The target is an MmcQ/YjbR family DNA-binding protein from Alphaproteobacteria, with the sequence: MTREDLKAFCAALPQATHVVQWGNADVYKVGGKVFAIIGMAQSGASVTFKASDLAYEILSDSPGLRPAPYMASRGLKWIQHYDAPGLSDDSLRDHIAASYEMVLSGLSKKKRAALGL

The starting design is a minibinder of 66 residues, with the sequence: RRRLDEEIARLTPNDAFIFMLLLVDEGIFPTERRRREAERLLEEFVRSGDEAGVHDAAKQIARLAE

Computed backbone of the complex, before any changes:
Amino acid sequence: MTREDLKAFCAALPQATHVVQWGNADVYKVGGKVFAIIGMAQSGASVTFKASDLAYEILSDSPGLRPAPYMASRGLKWIQHYDAPGLSDDSLRDHIAASYEMVLSGLSKKKRAALGL
Amino acid sequence: RRRLDEEIARLTPNDAFIFMLLLVDEGIFPTERRRREAERLLEEFVRSGDEAGVHDAAKQIARLAE
């Protein structure tokens, strides 16, 4: 997926908001919480997303994927797709959507109601 | 602590920013005062746009989270 493809997918998720922050990072949030960060990598764009315990275990050692630096020691399970082969386009979409859903489910009931989600 | 500072220093500027952003967004802080201070530091860093300070900001925020 191109960087533009990644941005379009993240932006289409319900109530997703977007901010370009320091270092040309495209930060995507739902309910004020980050679910994806699109940035620069050596061979193109990177995307960092939140992972379930199972997904984190499977993806951490996969070629082109890595744990977000130093988050795991704090119990925070985020995976960075930073190089080839990484994930197929369909798998990457699925994992970003799963990140969005995990972040959404962690919002307060009041916050979810305000979003209509 | 000393090892974490050295590890943060080895991150690319973008990865140091991602670390700092995620730590503030999802991290556990010992007190609410420390969480608010970490949020304030992140906001000040982002507003400054100063790449040279990214690693120092990340280290300060990491210390608030310990």

The site spans several strands of the target and the loops beside them. The strands present the hydrophobic target residues V27, V34, I37 and W78. One target loop carries W22, and another carries P69, Y70 and M71. The binder lays its second helix across this surface, with I18, L21 and L22 against target I37, F17 against target W22, and F19 against target Y70 and M71. Two acidic residues of the same helix form salt bridges, D15 with target R66 and E26 with target K50.

Every structure and every verdict on binding here comes from prediction, not measurement. Each mutant is compared with its parent, the best design up to that point. Residues belong to the binder unless they are identified as the target's.

The first mutant, E7W/E51K/A62L, ranks level with the starting design. In the first helix, E7 rests on target Y70 and makes a backbone hydrogen bond to it, whereas W7 lies against target P69. L11 loses both of these target residues, while L4 and the new L62 reach target Y70, so the mutant seems to trade one set of loop contacts for another. K51 touches target W22 as E51 does, despite its opposite charge. The substitutions are not kept.

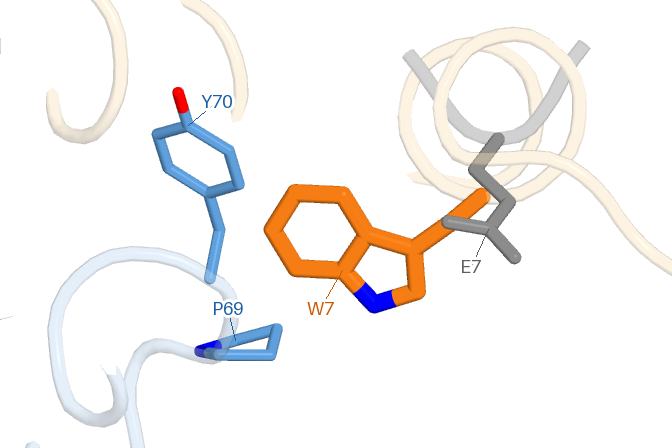
E7W is shown beside target P69 and Y70, with the old side chain in gray, the new one in orange and the target residues in blue. Only one of the repeated predictions is pictured each time, with dashes for its possible hydrogen bonds; the text counts only contacts that most of the models share.

I28V is predicted to be tolerated, without any gain. Neither isoleucine nor the shorter valine keeps a steady contact with the target from this loop position, so there is probably little to lose with one methyl group. The parent is unchanged.

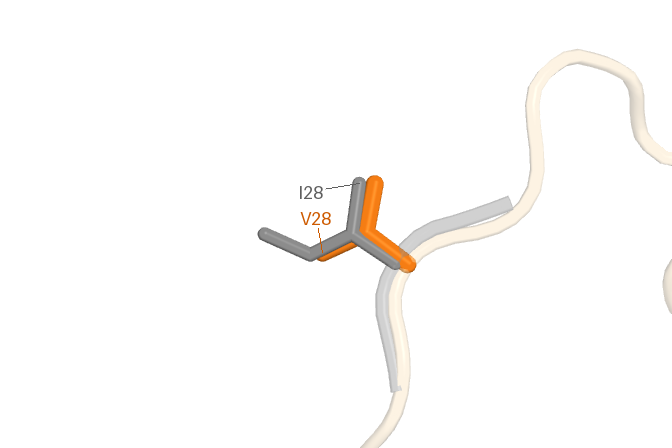
I28V is shown with no target residue near enough to draw.

N14W scores above the parent. The small, polar asparagine in the second helix only grazes target W22, G23 and M40. Tryptophan extends to the strands and lies against target A25, I37 and G39. Alanine and glycine leave room at a protein surface, and a broad, flat indole ring is well suited to covering them. This new packing apparently outweighs the contacts that are lost, those of P13 and V54 with target W22 and of F17 with target A25. The mutant becomes the parent.

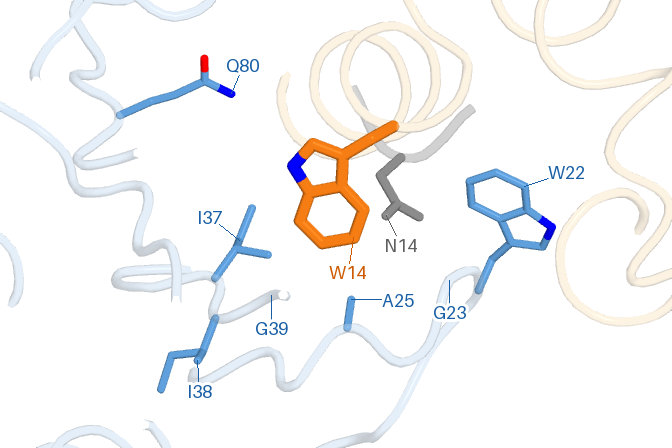
N14W is shown among target residues including W22, A25, I37 and G39.

With G27A, the ranking does not move appreciably. This loop position just after the second helix only brushes target L76, and an added methyl group does not make the contact any more substantial. Glycine is retained.

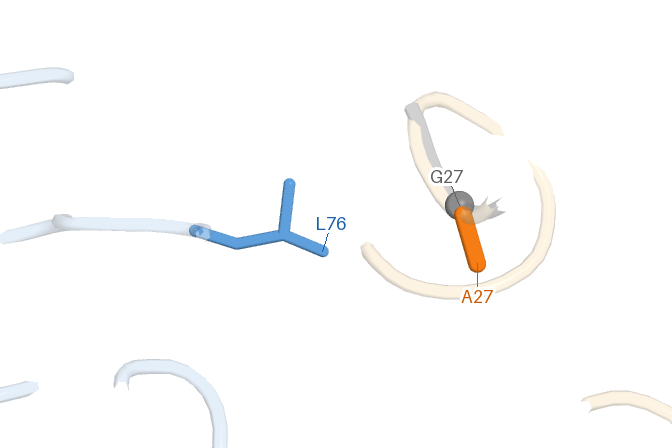
G27A is shown next to target L76.

The double mutant I8V/L42Y comes out ahead in the prediction. Position 8 stays at the fringe of target Y70 with either side chain. In the third helix, L42 has no lasting contact with the target, but Y42 lies against target Q21 and forms a hydrogen bond with it. Nearby, W14 and V54 now meet target W22, and F17 regains target A25. Tyrosine, with its longer reach and polar tip, is the likelier source of the gain, although neither substitution is tested alone. Both are carried forward.

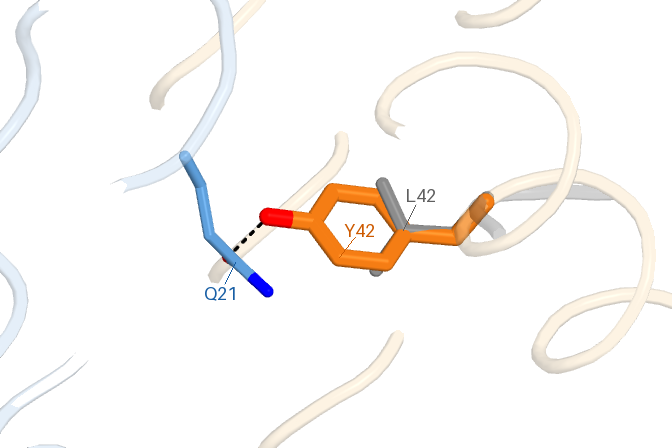
L42Y is shown with target Q21.

F17A ranks worse than this new parent. The phenylalanine ring spans target W22 and A25, while alanine reaches only the tryptophan. I18 and L21 pick up contacts with target W22, but E51 and V54 lose theirs, and L22 parts from target M71. The ring thus appears both to fill space and to hold the surrounding interface in position. F17 stays.

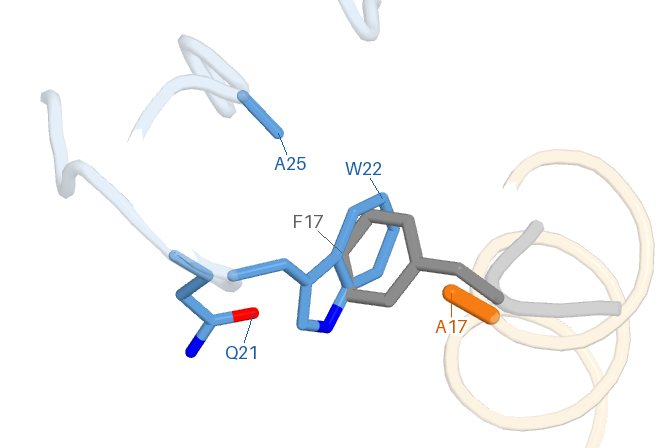
F17A is shown with target Q21, W22 and A25.

A57V scores about the same as the parent. The position is in the fourth helix and has no steady target contact as alanine or as valine, so the extra hydrophobic bulk finds nothing on the target to cover. It is not adopted.

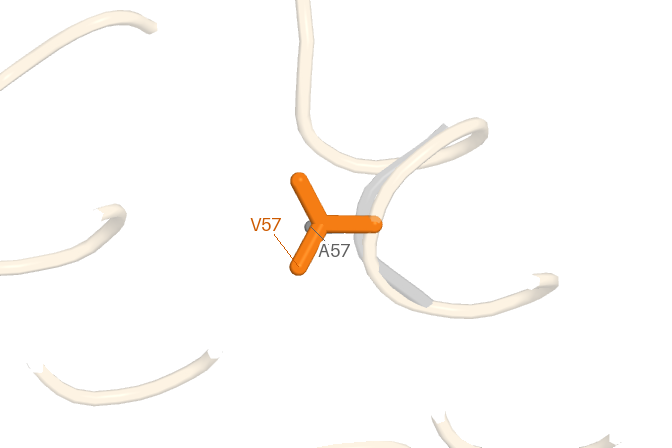
A57V is shown without target residues, none being close enough to draw.

The pair E7W/R10L is predicted to be neutral. In this background W7 keeps both the packing and the backbone hydrogen bond that E7 makes with target Y70, and position 10 stays clear of the target. A hydrogen bond through the backbone need not depend on the side chain, which may explain why such different residues serve equally at position 7. The parent stands.

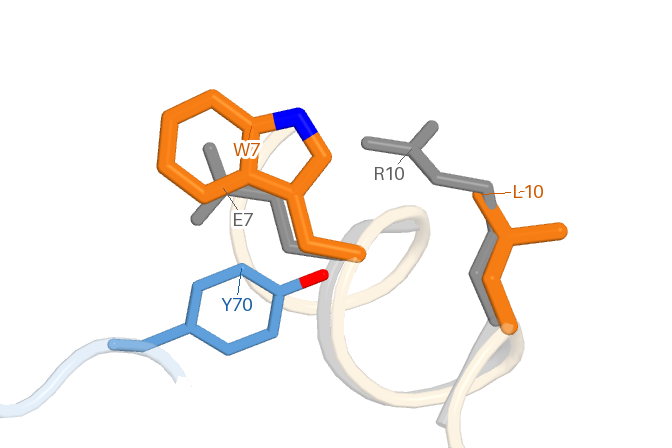
E7W and R10L are shown with target Y70.

A62G ranks better than the parent. Neither residue makes a steady contact with the target from this position in the fourth helix. Elsewhere I28 comes to rest on target L76, while L21 loses its packing with target V27 and E26 its packing with target K50. These small shifts do not explain the result, particularly as glycine usually destabilizes a helix. G62 passes into the next parent.

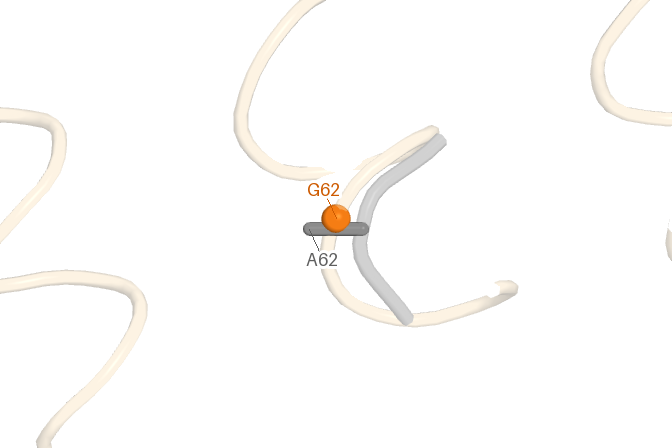
A62G is shown with no target residue in drawing range.

L22M comes out behind in the prediction. Leucine sits in the hydrophobic middle of the site, against target I37, M71 and W78. Methionine keeps these partners and adds target V34, but E7 loses its backbone hydrogen bond to target Y70 and I28 leaves target L76. The longer, more flexible chain may fit less snugly and shift the binder on the surface, so touching more residues need not mean a better fit. Leucine is kept.

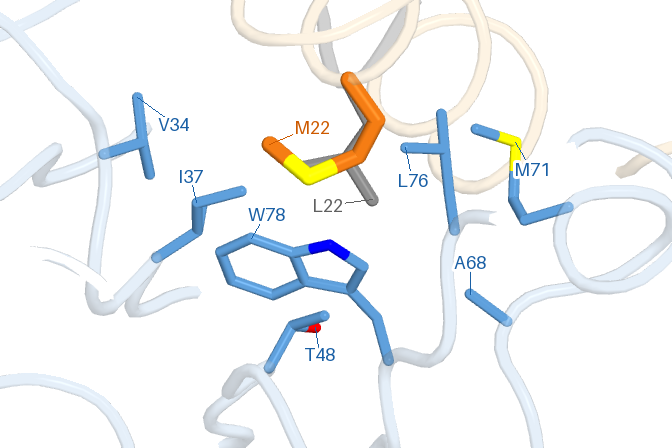
L22M is shown among target residues including V34, I37, M71 and W78.

The triple mutant T12S/F17Q/G62A scores below the parent. Positions 12 and 62 have no steady target contact before or after. Q17 holds on to target W22 but not target A25, and both L22 and L23 lose target M71. The pattern resembles that of F17A and again suggests a need for the aromatic ring. However, the mutant also reverses the favorable A62G, so the loss cannot be assigned to position 17 alone. All three substitutions are discarded.

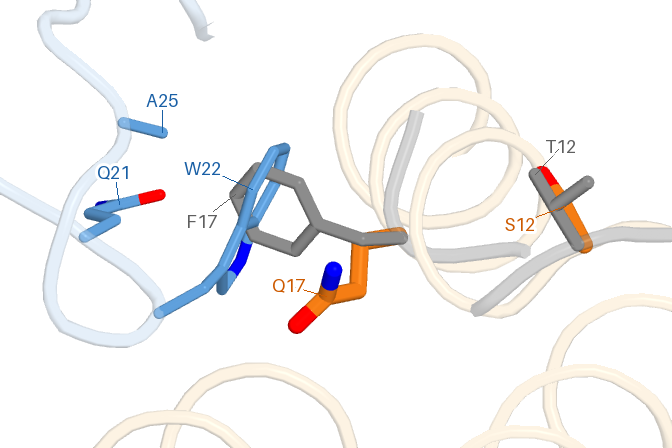
F17Q and T12S are shown with target Q21, W22 and A25.

L11I/E51A is predicted to be damaging. From the loop before the second helix, L11 touches both target P69 and Y70, whereas isoleucine, which branches closer to the backbone, reaches only the tyrosine. A51 still meets target W22, though with a much smaller side chain than glutamate. Either change could be responsible, and neither is kept.

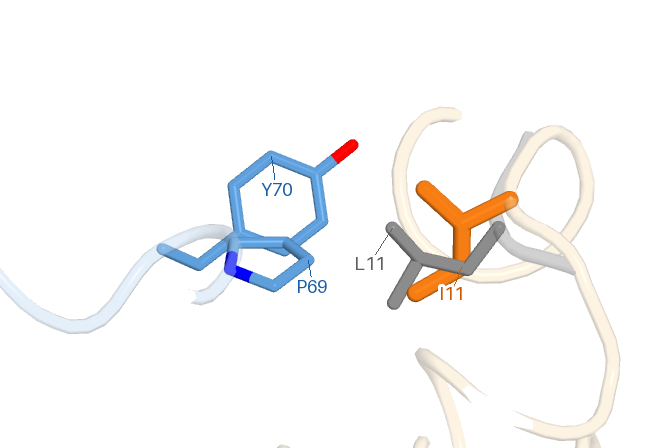
L11I is shown beside target P69 and Y70.

A57V, now made in the parent carrying G62, once more leaves the ranking essentially unchanged. The valine still has no partner on the target, and the other contacts are undisturbed. Alanine remains.

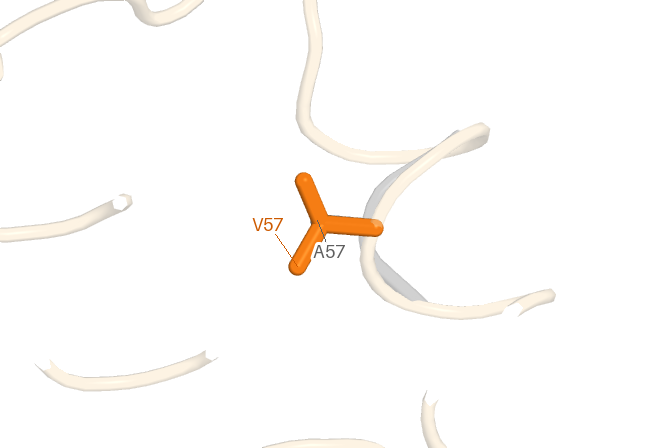
A57V is shown with no target residue close enough to appear.

E7R/D15Q/F17Y is predicted to be advantageous. R7 preserves the packing and backbone hydrogen bond with target Y70. Q15 gives up the salt bridge to target R66, but still rests on target P69 and forms a hydrogen bond with target Q80. Y17 keeps an aromatic ring against target W22 and A25 and adds a hydrogen bond to target Q21. Around them, P13 regains target W22, F19 exchanges target R74 for target P69, and L23 takes up target R74.

Adding a hydroxyl group while keeping the ring at position 17 is a plausible reason for the gain, and it agrees with the results for alanine and glutamine there. No mutant isolates it, however, and the three substitutions enter the parent together.

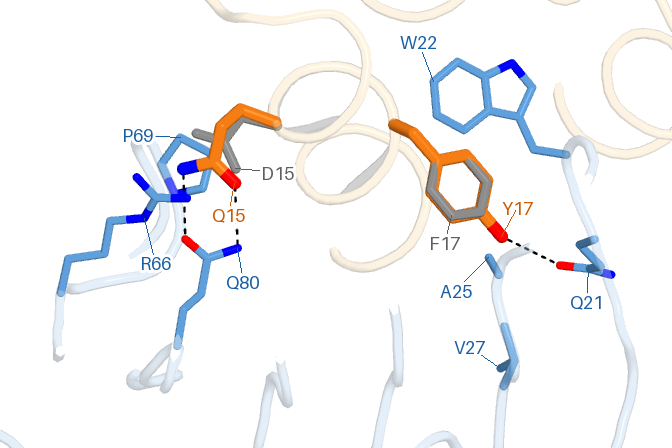
F17Y and D15Q are shown with target residues including Q21, W22, R66, P69 and Q80.

R7E/E26D scores on a par with the parent. Position 7 engages target Y70 in the same way with either charge, which suggests that arginine contributes little to the preceding gain. D26, though a methylene group shorter than glutamate, keeps the salt bridge to target K50, the hydrogen bond to target W78 and the packing against target L76 and W78. The parent retains R7 and E26.

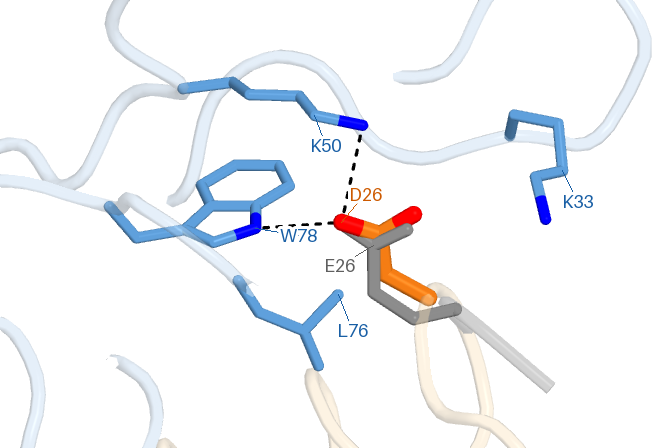
E26D is shown with target K33, K50, L76 and W78.

L22T ranks far worse than the parent. Threonine touches target W78 but no longer reaches target I37 or M71, and the neighboring L23 loses target R74. The short side chain probably leaves a gap in the middle of the interface and places a hydroxyl group in largely nonpolar surroundings. Together with L22M, this suggests that the position is sensitive to shape as well as hydrophobicity. The substitution is rejected.

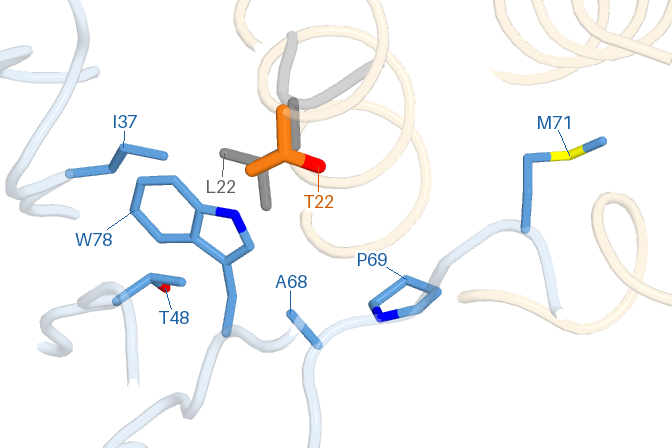
L22T is shown among target residues including I37, M71 and W78.

The best design overall carries E7R/I8V/N14W/D15Q/F17Y/L42Y/A62G. It ranks far better than the starting design, and its interface is predicted with confidence. Its sequence is: RRRLDERVARLTPWQAYIFMLLLVDEGIFPTERRRREAERLYEEFVRSGDEAGVHDAAKQIGRLAE

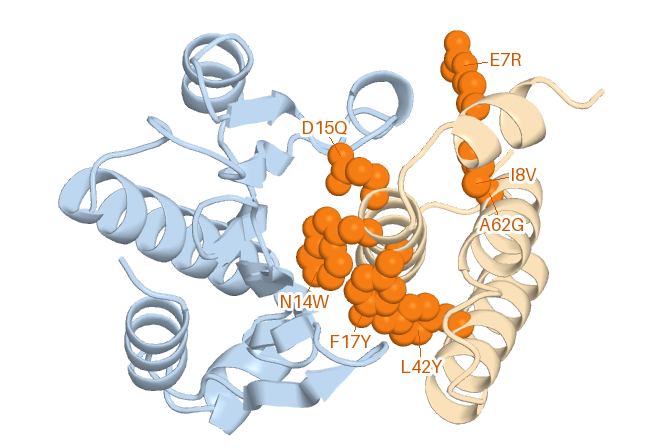
The whole final complex is shown with the target in pale blue, the binder in pale orange and the side chains that differ from the start as orange spheres.

Against this target, the predictions favor a binder whose second helix covers the hydrophobic strands and reaches the loops on either side. They prefer leucine at position 22, between target I37, M71 and W78, with I18, F19, L21 and L23 supplying the surrounding nonpolar contacts. They also prefer tryptophan at position 14, over target A25 and I37 to G39, and an aromatic ring at position 17, against target W22 and A25. Tyrosines at positions 17 and 42 each form a hydrogen bond with target Q21, and each arrives as part of a favorable combination.

Toward the edges, an acidic residue at position 26 pairs with target K50, and either length appears to serve. D25 holds target K33 and V34, and L11 covers target P69 and Y70. Position 15 can keep its hydrogen bond to target Q80 without a charge, and position 7 accepts very different side chains. Glycine is favored at position 62 for reasons the contacts do not reveal.

The change most to be avoided is a short, polar residue such as threonine at position 22. The predictions also disfavor methionine there, loss of the ring at position 17, and the combination L11I/E51A, while extra hydrophobic bulk at position 57, away from the target, brings no predicted benefit.